The starting design is a 91-residue minibinder modelled against fungal prefoldin subunit 2. Its last strand pairs with a target strand, while its helices cover the neighbouring hydrophobic surface.

Target: MSEAEISATFNRFKQELQDLATKAGELELDIEEHKLVIETMEPLEPSRTCFRLINGILVERSVKEVLPALKANKDGITKVIAMLMEQYKKKEIDFQEFQKKHNIRDGKMTIPAK

Starting design: NNIKIIGRRPRIRREPKSPSGRREARRLARALRRSIKILERLIRRAERNDDDAADELEEIKEIFEDALDDLENDDGGAFVLDEFLIIVVED

Predicted starting complex, target first:
């Protein structure tokens, strides 16, 4: 593997790790928004009419129908975050192995003494 | 309050045009037109009741209209994203 190929692969690992962390952070914000919306809707009369945006389409629902769906969606996002964190850990291990294989420490290649 | 808008503003995601997507795009365009009509009724209701929601509903309608324009003009696929938007109508 050439020095240029090693450098490109190093940067690819860093970018992929950052992308995973960024996505997980975005989903954490989505979870917090779901919590706020659920808290806002819980005291509302269950039969009250709602229009919910689903796949780009406004669909008529009731508060009674929407609340369980929001809670299920929030739970689903929680599982996706867990999966992203697992992917992050696995990628991080692979990155550490790559750095050891090529004598890279703190982003710089080391040359063995003698 | 007659109308309560909960959640986030919808966003549009644009996709490269696909030959197999034309039939789906027409179906989605019809659904968007129906959604725009729902928003128009809600805006008129909000305006009659001096409800501040009218302005926000207009902004949301503009997003749907932009997505519809993109779909109808063959500029590629356009989707209105974000399941967070909920519009609650009070009795």
């Amino acid at each position: 593997m050439s020095e240029a190929e090693i450098s490109a692969t190093f940067n690819r690992f860093k970018q992929e790790l950052q992308d995973l962390a960024t996505k997980a952070g975005e989903l954490e914000l989505d979870i917090e928004e779901h919590k706020l919306v659920i808290e806002t809707m819980e005291p509302l009369e269950p039969s009250r009419t709602c229009f919910r945006l689903i796949n780009g389409i406004l669909v008529e629902r009731s508060v009674k129908e929407v609340l369980p769906a929001l809670k299920a969606n929030k739970d689903g996002i929680t599982k996706v975050i867990a999966m992203l964190m697992e992917q992050y850990k696995k990628k991080e291990i692979d990155f550490q192995e790559f750095q050891k294989k090529h004598n890279i420490r703190d982003g710089k290649m080391t040359i063995p003494a003698k | 309050n007659n109308i309560k808008i909960i959640g986030r503003r919808p966003r549009i995601r644009r996709e490269p045009k696909s030959p197999s997507g034309r039939r789906e795009a027409r179906r989605l365009a019809r659904a968007l037109r129906r959604s725009i009509k729902i928003l128009e009724r809600l805006i008129r209701r909000a305006e009659r009741n001096d409800d501040d929601a009218a302005d926000e509903l207009e902004e949301i309608k503009e997003i749907f209209e932009d997505a519809l324009d993109d779909l109808e003009n063959d500029d590629g696929g356009a989707f209105v994203l974000d399941e967070f938007l909920i519009i609650v109508v009070e009795d």

Binder Leu85, Ile87 and Val89 make backbone hydrogen bonds with target Leu53, Phe51 and Thr49. The binder's helices rest on target Phe51, Leu53, Ile57 and Leu58, while its Ile6 and Phe84 meet a target helix. All structures and binding outcomes here come from computation, not measurement.

## Pro10Lys and Arg30Lys

Q: The binder's loop residue Pro10 rests on target Leu53, while its helical Arg30 has no steady target contact. Is the Pro10Lys, Arg30Lys mutant predicted to bind worse than the start?

A: Yes, worse, so the start stays. Lys10 trades the Leu53 contact for a salt bridge with target Asp30. That may be a poor exchange, though the two changes cannot be separated here.

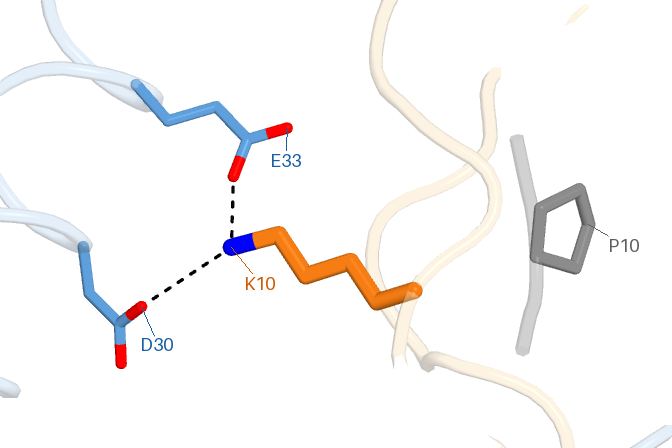
Pro10Lys near target Asp30 and Glu33, with the old binder overlaid on the new pose, the old side chain gray, the new orange and target residues blue. In every panel, a dashed line is a polar contact in that particular model; the text counts only contacts that most of the models share.

## Glu83Phe and Val88Pro

Q: Binder Glu83, in a loop, grazes target Leu53, while Val88, on the pairing strand, nestles against target Leu44, Arg48 and Cys50. Could Glu83Phe with Val88Pro give a tighter hold?

A: No, the predicted hold is looser, and both are dropped. The mutant cannot be placed reliably, so its contacts are unknown. Proline generally disrupts strands, but either change could be responsible.

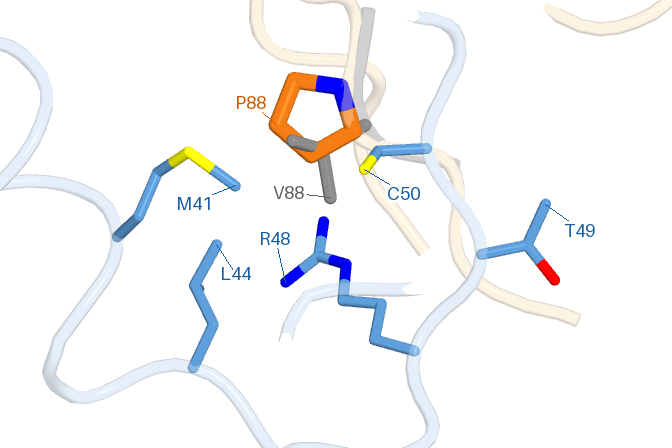
Val88Pro with target Met41, Leu44, Arg48, Thr49 and Cys50.

## Phe84Leu

Q: The binder's loop residue Phe84 lies against Glu33 and His34 of the target helix. Does Phe84Leu sacrifice binding strength?

A: No, predicted strength improves, making this the best design so far. Leu84 keeps both contacts and adds target Val37. A smaller, branched hydrophobic side chain probably fits this surface better than a flat ring.

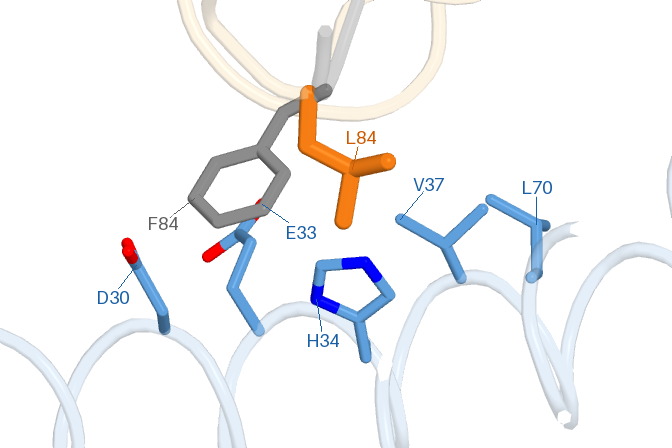
Phe84Leu with target Asp30, Glu33, His34, Val37 and Leu70.

## Leu81Glu

Q: In the same binder loop, Leu81 only brushes target Leu53. Does Leu81Glu weaken or strengthen the grip?

A: Neither: the modelled grip is essentially unchanged, and Leu81 stays. Glutamate is just as peripheral, which may explain why a charge is tolerated.

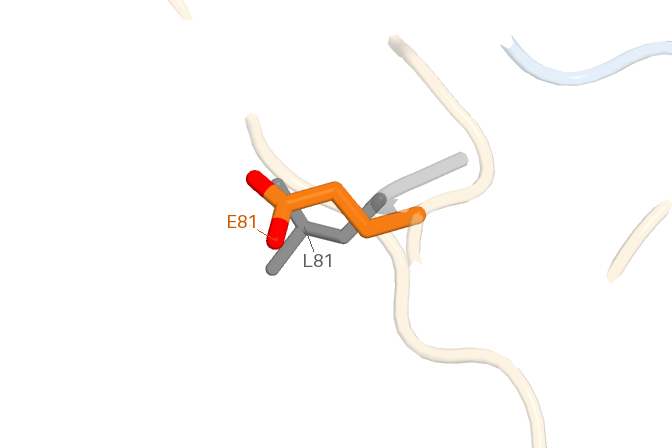
Leu81Glu, with no target residue near enough to draw.

## Val80Ile

Q: Binder Val80, on the strand before that loop, sits against target Gly56. Tighter or looser binding after Val80Ile?

A: Neither, really, in the prediction, so Val80 remains. Isoleucine meets the same glycine, and its extra carbon seems to add nothing useful.

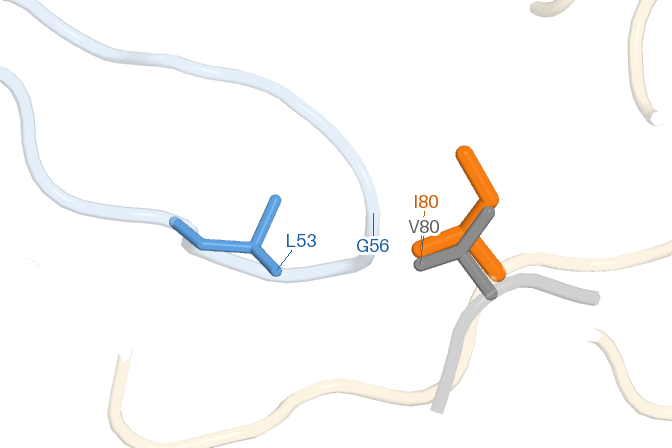
Val80Ile beside target Leu53 and Gly56.

## Glu83Phe

Q: Binder Glu83 hardly reaches target Leu53. With Glu83Phe alone, is binding tightened or loosened?

A: Greatly loosened, by the look of the prediction, and the change is dropped. Phe83 settles onto Leu53, but binder Asp82 loses its packing against target Asn55 and its hydrogen bonds to the Asn55 and Gly56 backbone. Accommodating the ring may pull the loop out of position.

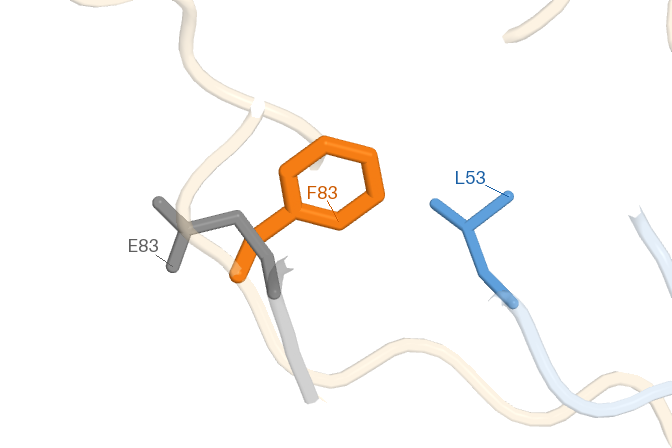
Glu83Phe beside target Leu53.

## Glu83Thr

Q: Binder Glu83, with its glancing contact to target Leu53, now becomes threonine. Is the Glu83Thr mutant worse at binding than the best design so far?

A: No, it is predicted to be better, and Thr83 is carried forward. The contacts do not explain why: threonine still only grazes Leu53, binder Leu85 loses its backbone bond to that residue, and binder Ile86 and Ile87 lose touch with target Leu70 and Leu58, respectively.

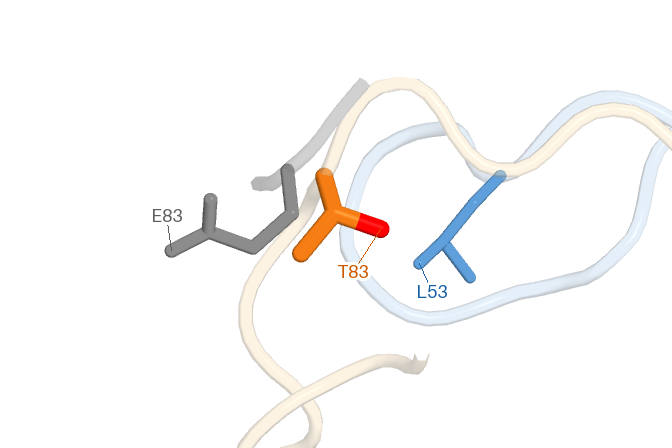
Glu83Thr beside target Leu53.

## Ile6Ala and Ile87Trp

Q: Ile6, on the binder's first strand, leans on target Val37 and Thr40, while binder Ile87 pairs backbones with target Phe51. Could Ile6Ala with Ile87Trp tighten the hold?

A: No, the computed hold is far looser, and neither is kept. No trustworthy pose emerges. Alanine may remove useful packing and tryptophan may crowd the strand pairing, but neither effect is isolated.

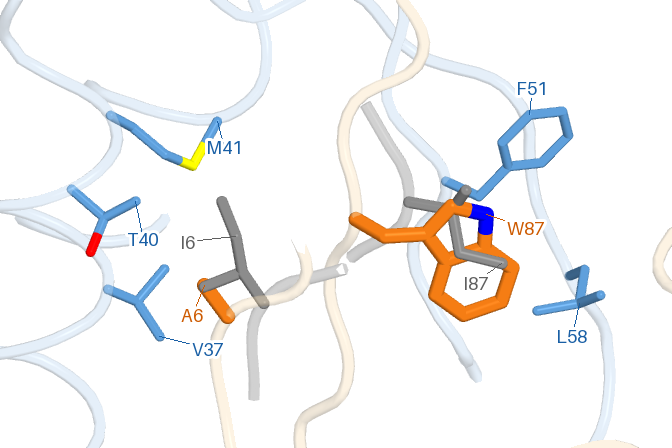
Ile87Trp and Ile6Ala with target Val37, Thr40, Met41, Phe51 and Leu58.

## Leu81Glu and Glu90Gly

Q: Binder Leu81 skims target Leu53, and Glu90, in the binder's tail, now scarcely meets target Arg48. Does Leu81Glu with Glu90Gly sacrifice binding strength?

A: No, predicted strength improves, and both join the best design so far. Gly90 and binder Asn2 gain hydrogen bonds from their backbones to Arg48, and binder Phe64 regains contact with target Leu58. Leu81Glu alone is neutral in an earlier design, so glycine is the likelier contributor, perhaps by letting the tail bend toward Arg48.

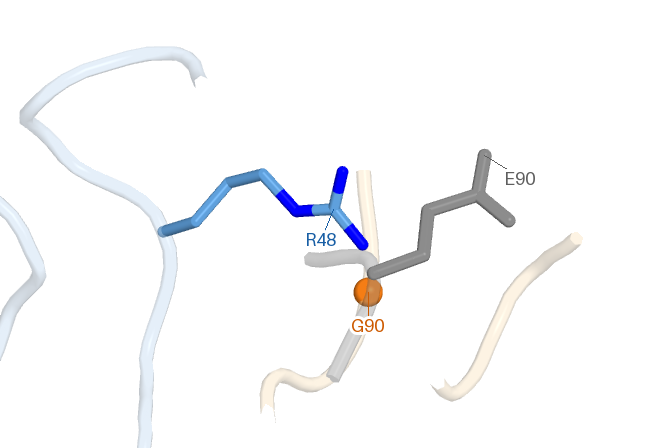
Glu90Gly beside target Arg48.

## Asn2Asp

Q: Asn2, in the binder's opening loop, hydrogen-bonds through its backbone to target Arg48. Does Asn2Asp weaken or strengthen the grip?

A: Neither, as the expected grip is about the same, and Asn2 stays. Aspartate loses the bond and only brushes Arg48, suggesting that this bond matters little.

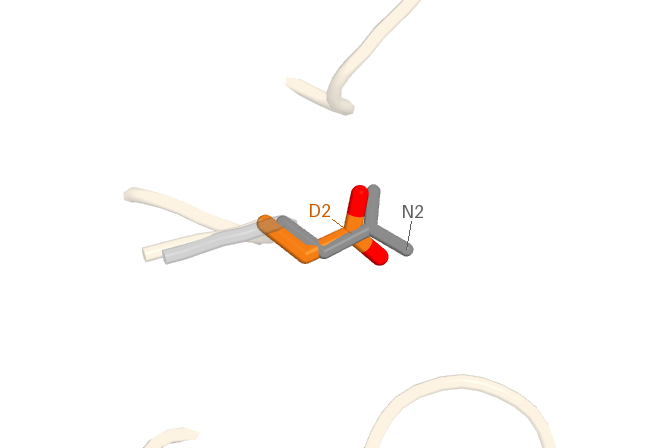
Asn2Asp, with no target residue close enough to show.

## Pro10Gln

Q: Binder Pro10 still rests on target Leu53. Tighter or looser binding after Pro10Gln?

A: Far looser, the model predicts, so proline stays. Gln10 finds no steady partner, and restored target contacts at binder Leu85, Ile86 and Ile87 do not compensate. As the earlier lysine mutant also suggests, proline's nonpolar ring or its stiffening of the loop probably matters.

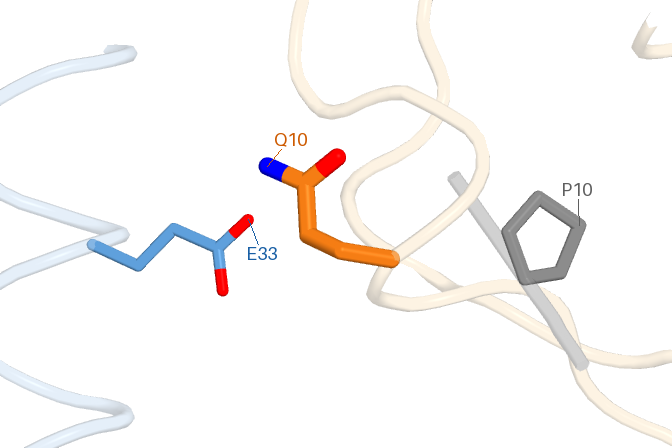
Pro10Gln near target Glu33, with the old binder overlaid on the new pose.

## Asp82Trp and Val88Asp

Q: The binder's loop residue Asp82 touches target Ile54 and Asn55 and hydrogen-bonds to the Asn55 and Gly56 backbone. Binder Val88 meets target Leu44, Arg48 and Cys50. With Asp82Trp and Val88Asp, is binding tightened or loosened?

A: Sharply loosened in the prediction, and both are discarded. Trp82 lies against Asn55 and Gly56 without those hydrogen bonds, while Asp88 swaps its packing for a salt bridge with Arg48. Losing polar bonds at one site or hydrophobic contact at the other could each be costly.

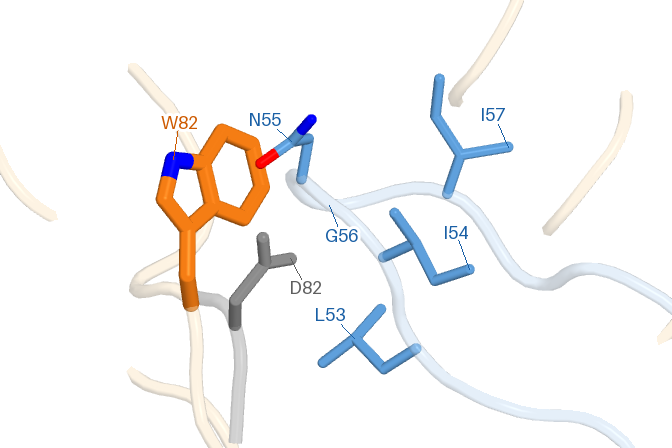
Asp82Trp with target Leu53, Ile54, Asn55, Gly56 and Ile57.

## Val80Ala and Leu84Phe

Q: Binder Val80 now touches target Leu53 and Gly56, and binder Leu84 covers target Glu33, His34 and Val37. Is the Val80Ala, Leu84Phe mutant worse at binding than the best design so far?

A: Yes, it is predicted to be far worse, and neither change is kept. Ala80 has no steady target contact, and binder Asp82 lets go of target Ile54 and Asn55. Phe84 keeps leucine's partners and adds target Leu70, yet the earlier single change favors leucine, so both changes may contribute.

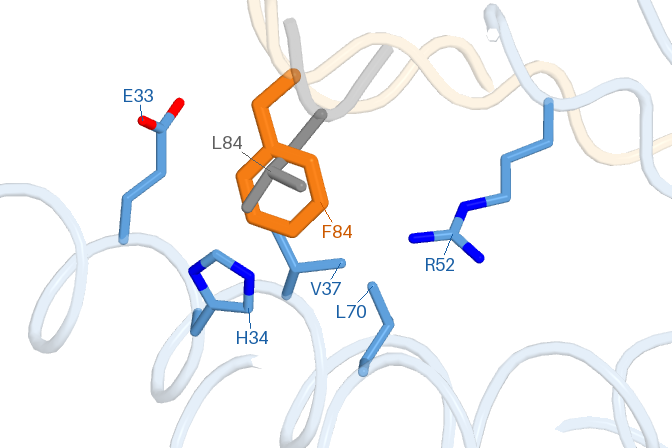
Leu84Phe with target Glu33, His34, Val37, Arg52 and Leu70.

## Asn2Met

Q: Binder Asn2 reaches target Arg48 through its backbone. Could Asn2Met give a tighter hold?

A: No, the modelled hold stays similar, and Asn2 remains. Methionine makes the same backbone bond, so the side chain seems unimportant here.

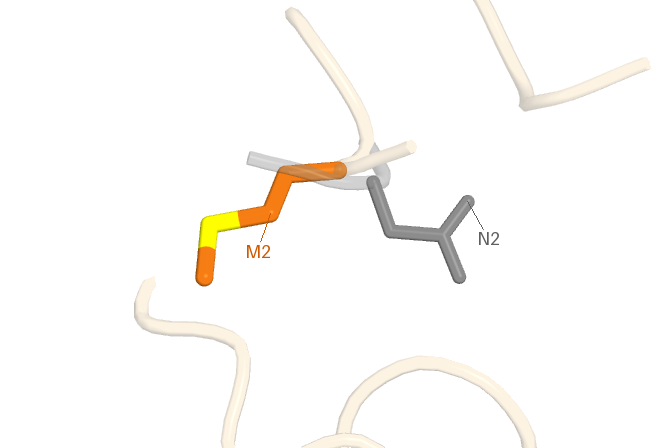
Asn2Met, with no target residue within drawing range.

## Val89Gln

Q: Val89, on the binder's pairing strand, bonds to the backbone of target Thr49 and leans on target Phe51. Does Val89Gln sacrifice binding strength?

A: No, predicted strength is preserved, though Val89 stays. Glutamine keeps the strand pairing, shifts its packing from Phe51 to Thr49 and bonds through its backbone to target Arg48. Binder Leu85 also regains its bond to target Leu53, so gains and losses may cancel.

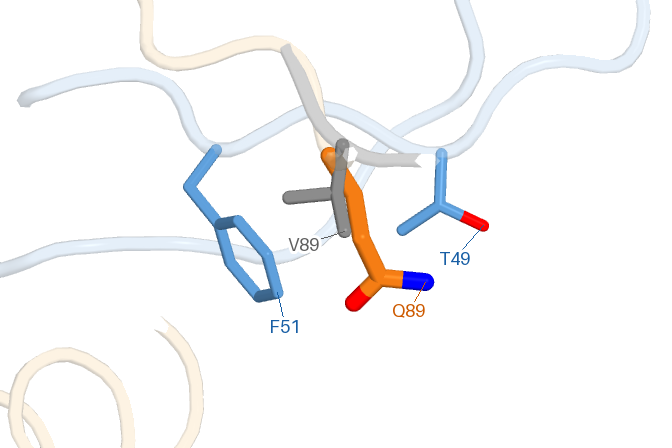
Val89Gln beside target Thr49 and Phe51.

## Thr83Lys

Q: Binder Thr83 makes only faint contact with target Leu53. Does Thr83Lys weaken or strengthen the grip?

A: It weakens the predicted grip, so threonine stays. Lysine's own contact is just as faint. Despite some gains elsewhere, binder Phe64 loses target Leu53 and binder Asn2 loses its bond to target Arg48. Given glutamate and phenylalanine too, this loop position may prefer a compact side chain.

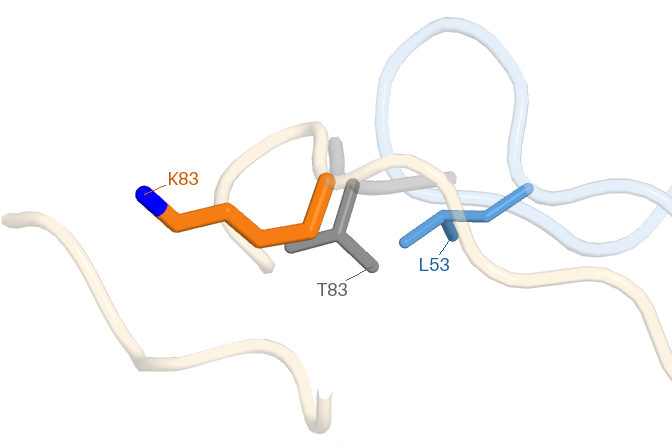
Thr83Lys beside target Leu53.

## The best design and what the target wants

The best design overall carries Leu81Glu, Glu83Thr, Phe84Leu and Glu90Gly. It is predicted to bind far better than the start, with a confidently modelled interface.

Final design: NNIKIIGRRPRIRREPKSPSGRREARRLARALRRSIKILERLIRRAERNDDDAADELEEIKEIFEDALDDLENDDGGAFVEDTLLIIVVGD

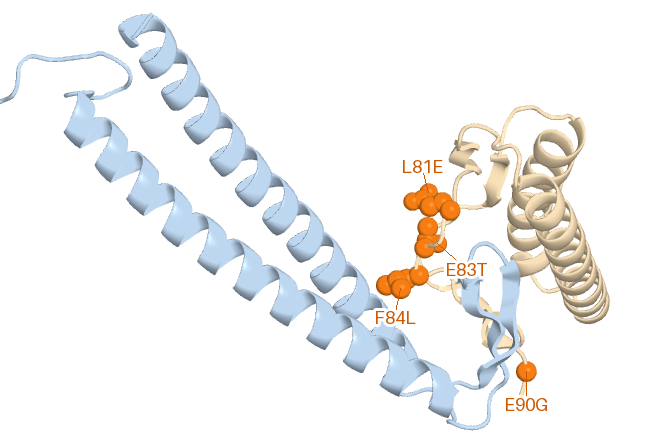
The whole final complex, with the target pale blue, the binder pale orange and side chains that differ from the start as orange spheres.

The predictions favor a binder that pairs a strand with target Thr49 and Phe51 and covers target Phe51, Leu53 and Leu58 with nonpolar side chains, here the binder's Pro10, Ile38, Leu39, Leu42 and Phe64. Against the target helix, they favor leucine at binder position 84. Hydrophobic Ile6, Ile87 and Val88, valine or isoleucine at 80, and the hydrogen-bonding Asp82 also look worth keeping in the binder, though evidence for their importance comes mostly from paired changes.

Compact threonine is favored at binder position 83, and probably glycine at 90, while positions 2, 81 and 89 tolerate the alternatives tried. The predictions argue against replacing Pro10 or putting a large side chain at 83 and, less certainly, against tryptophan at 82 or 87, alanine at 6 or 80, and proline or aspartate at 88.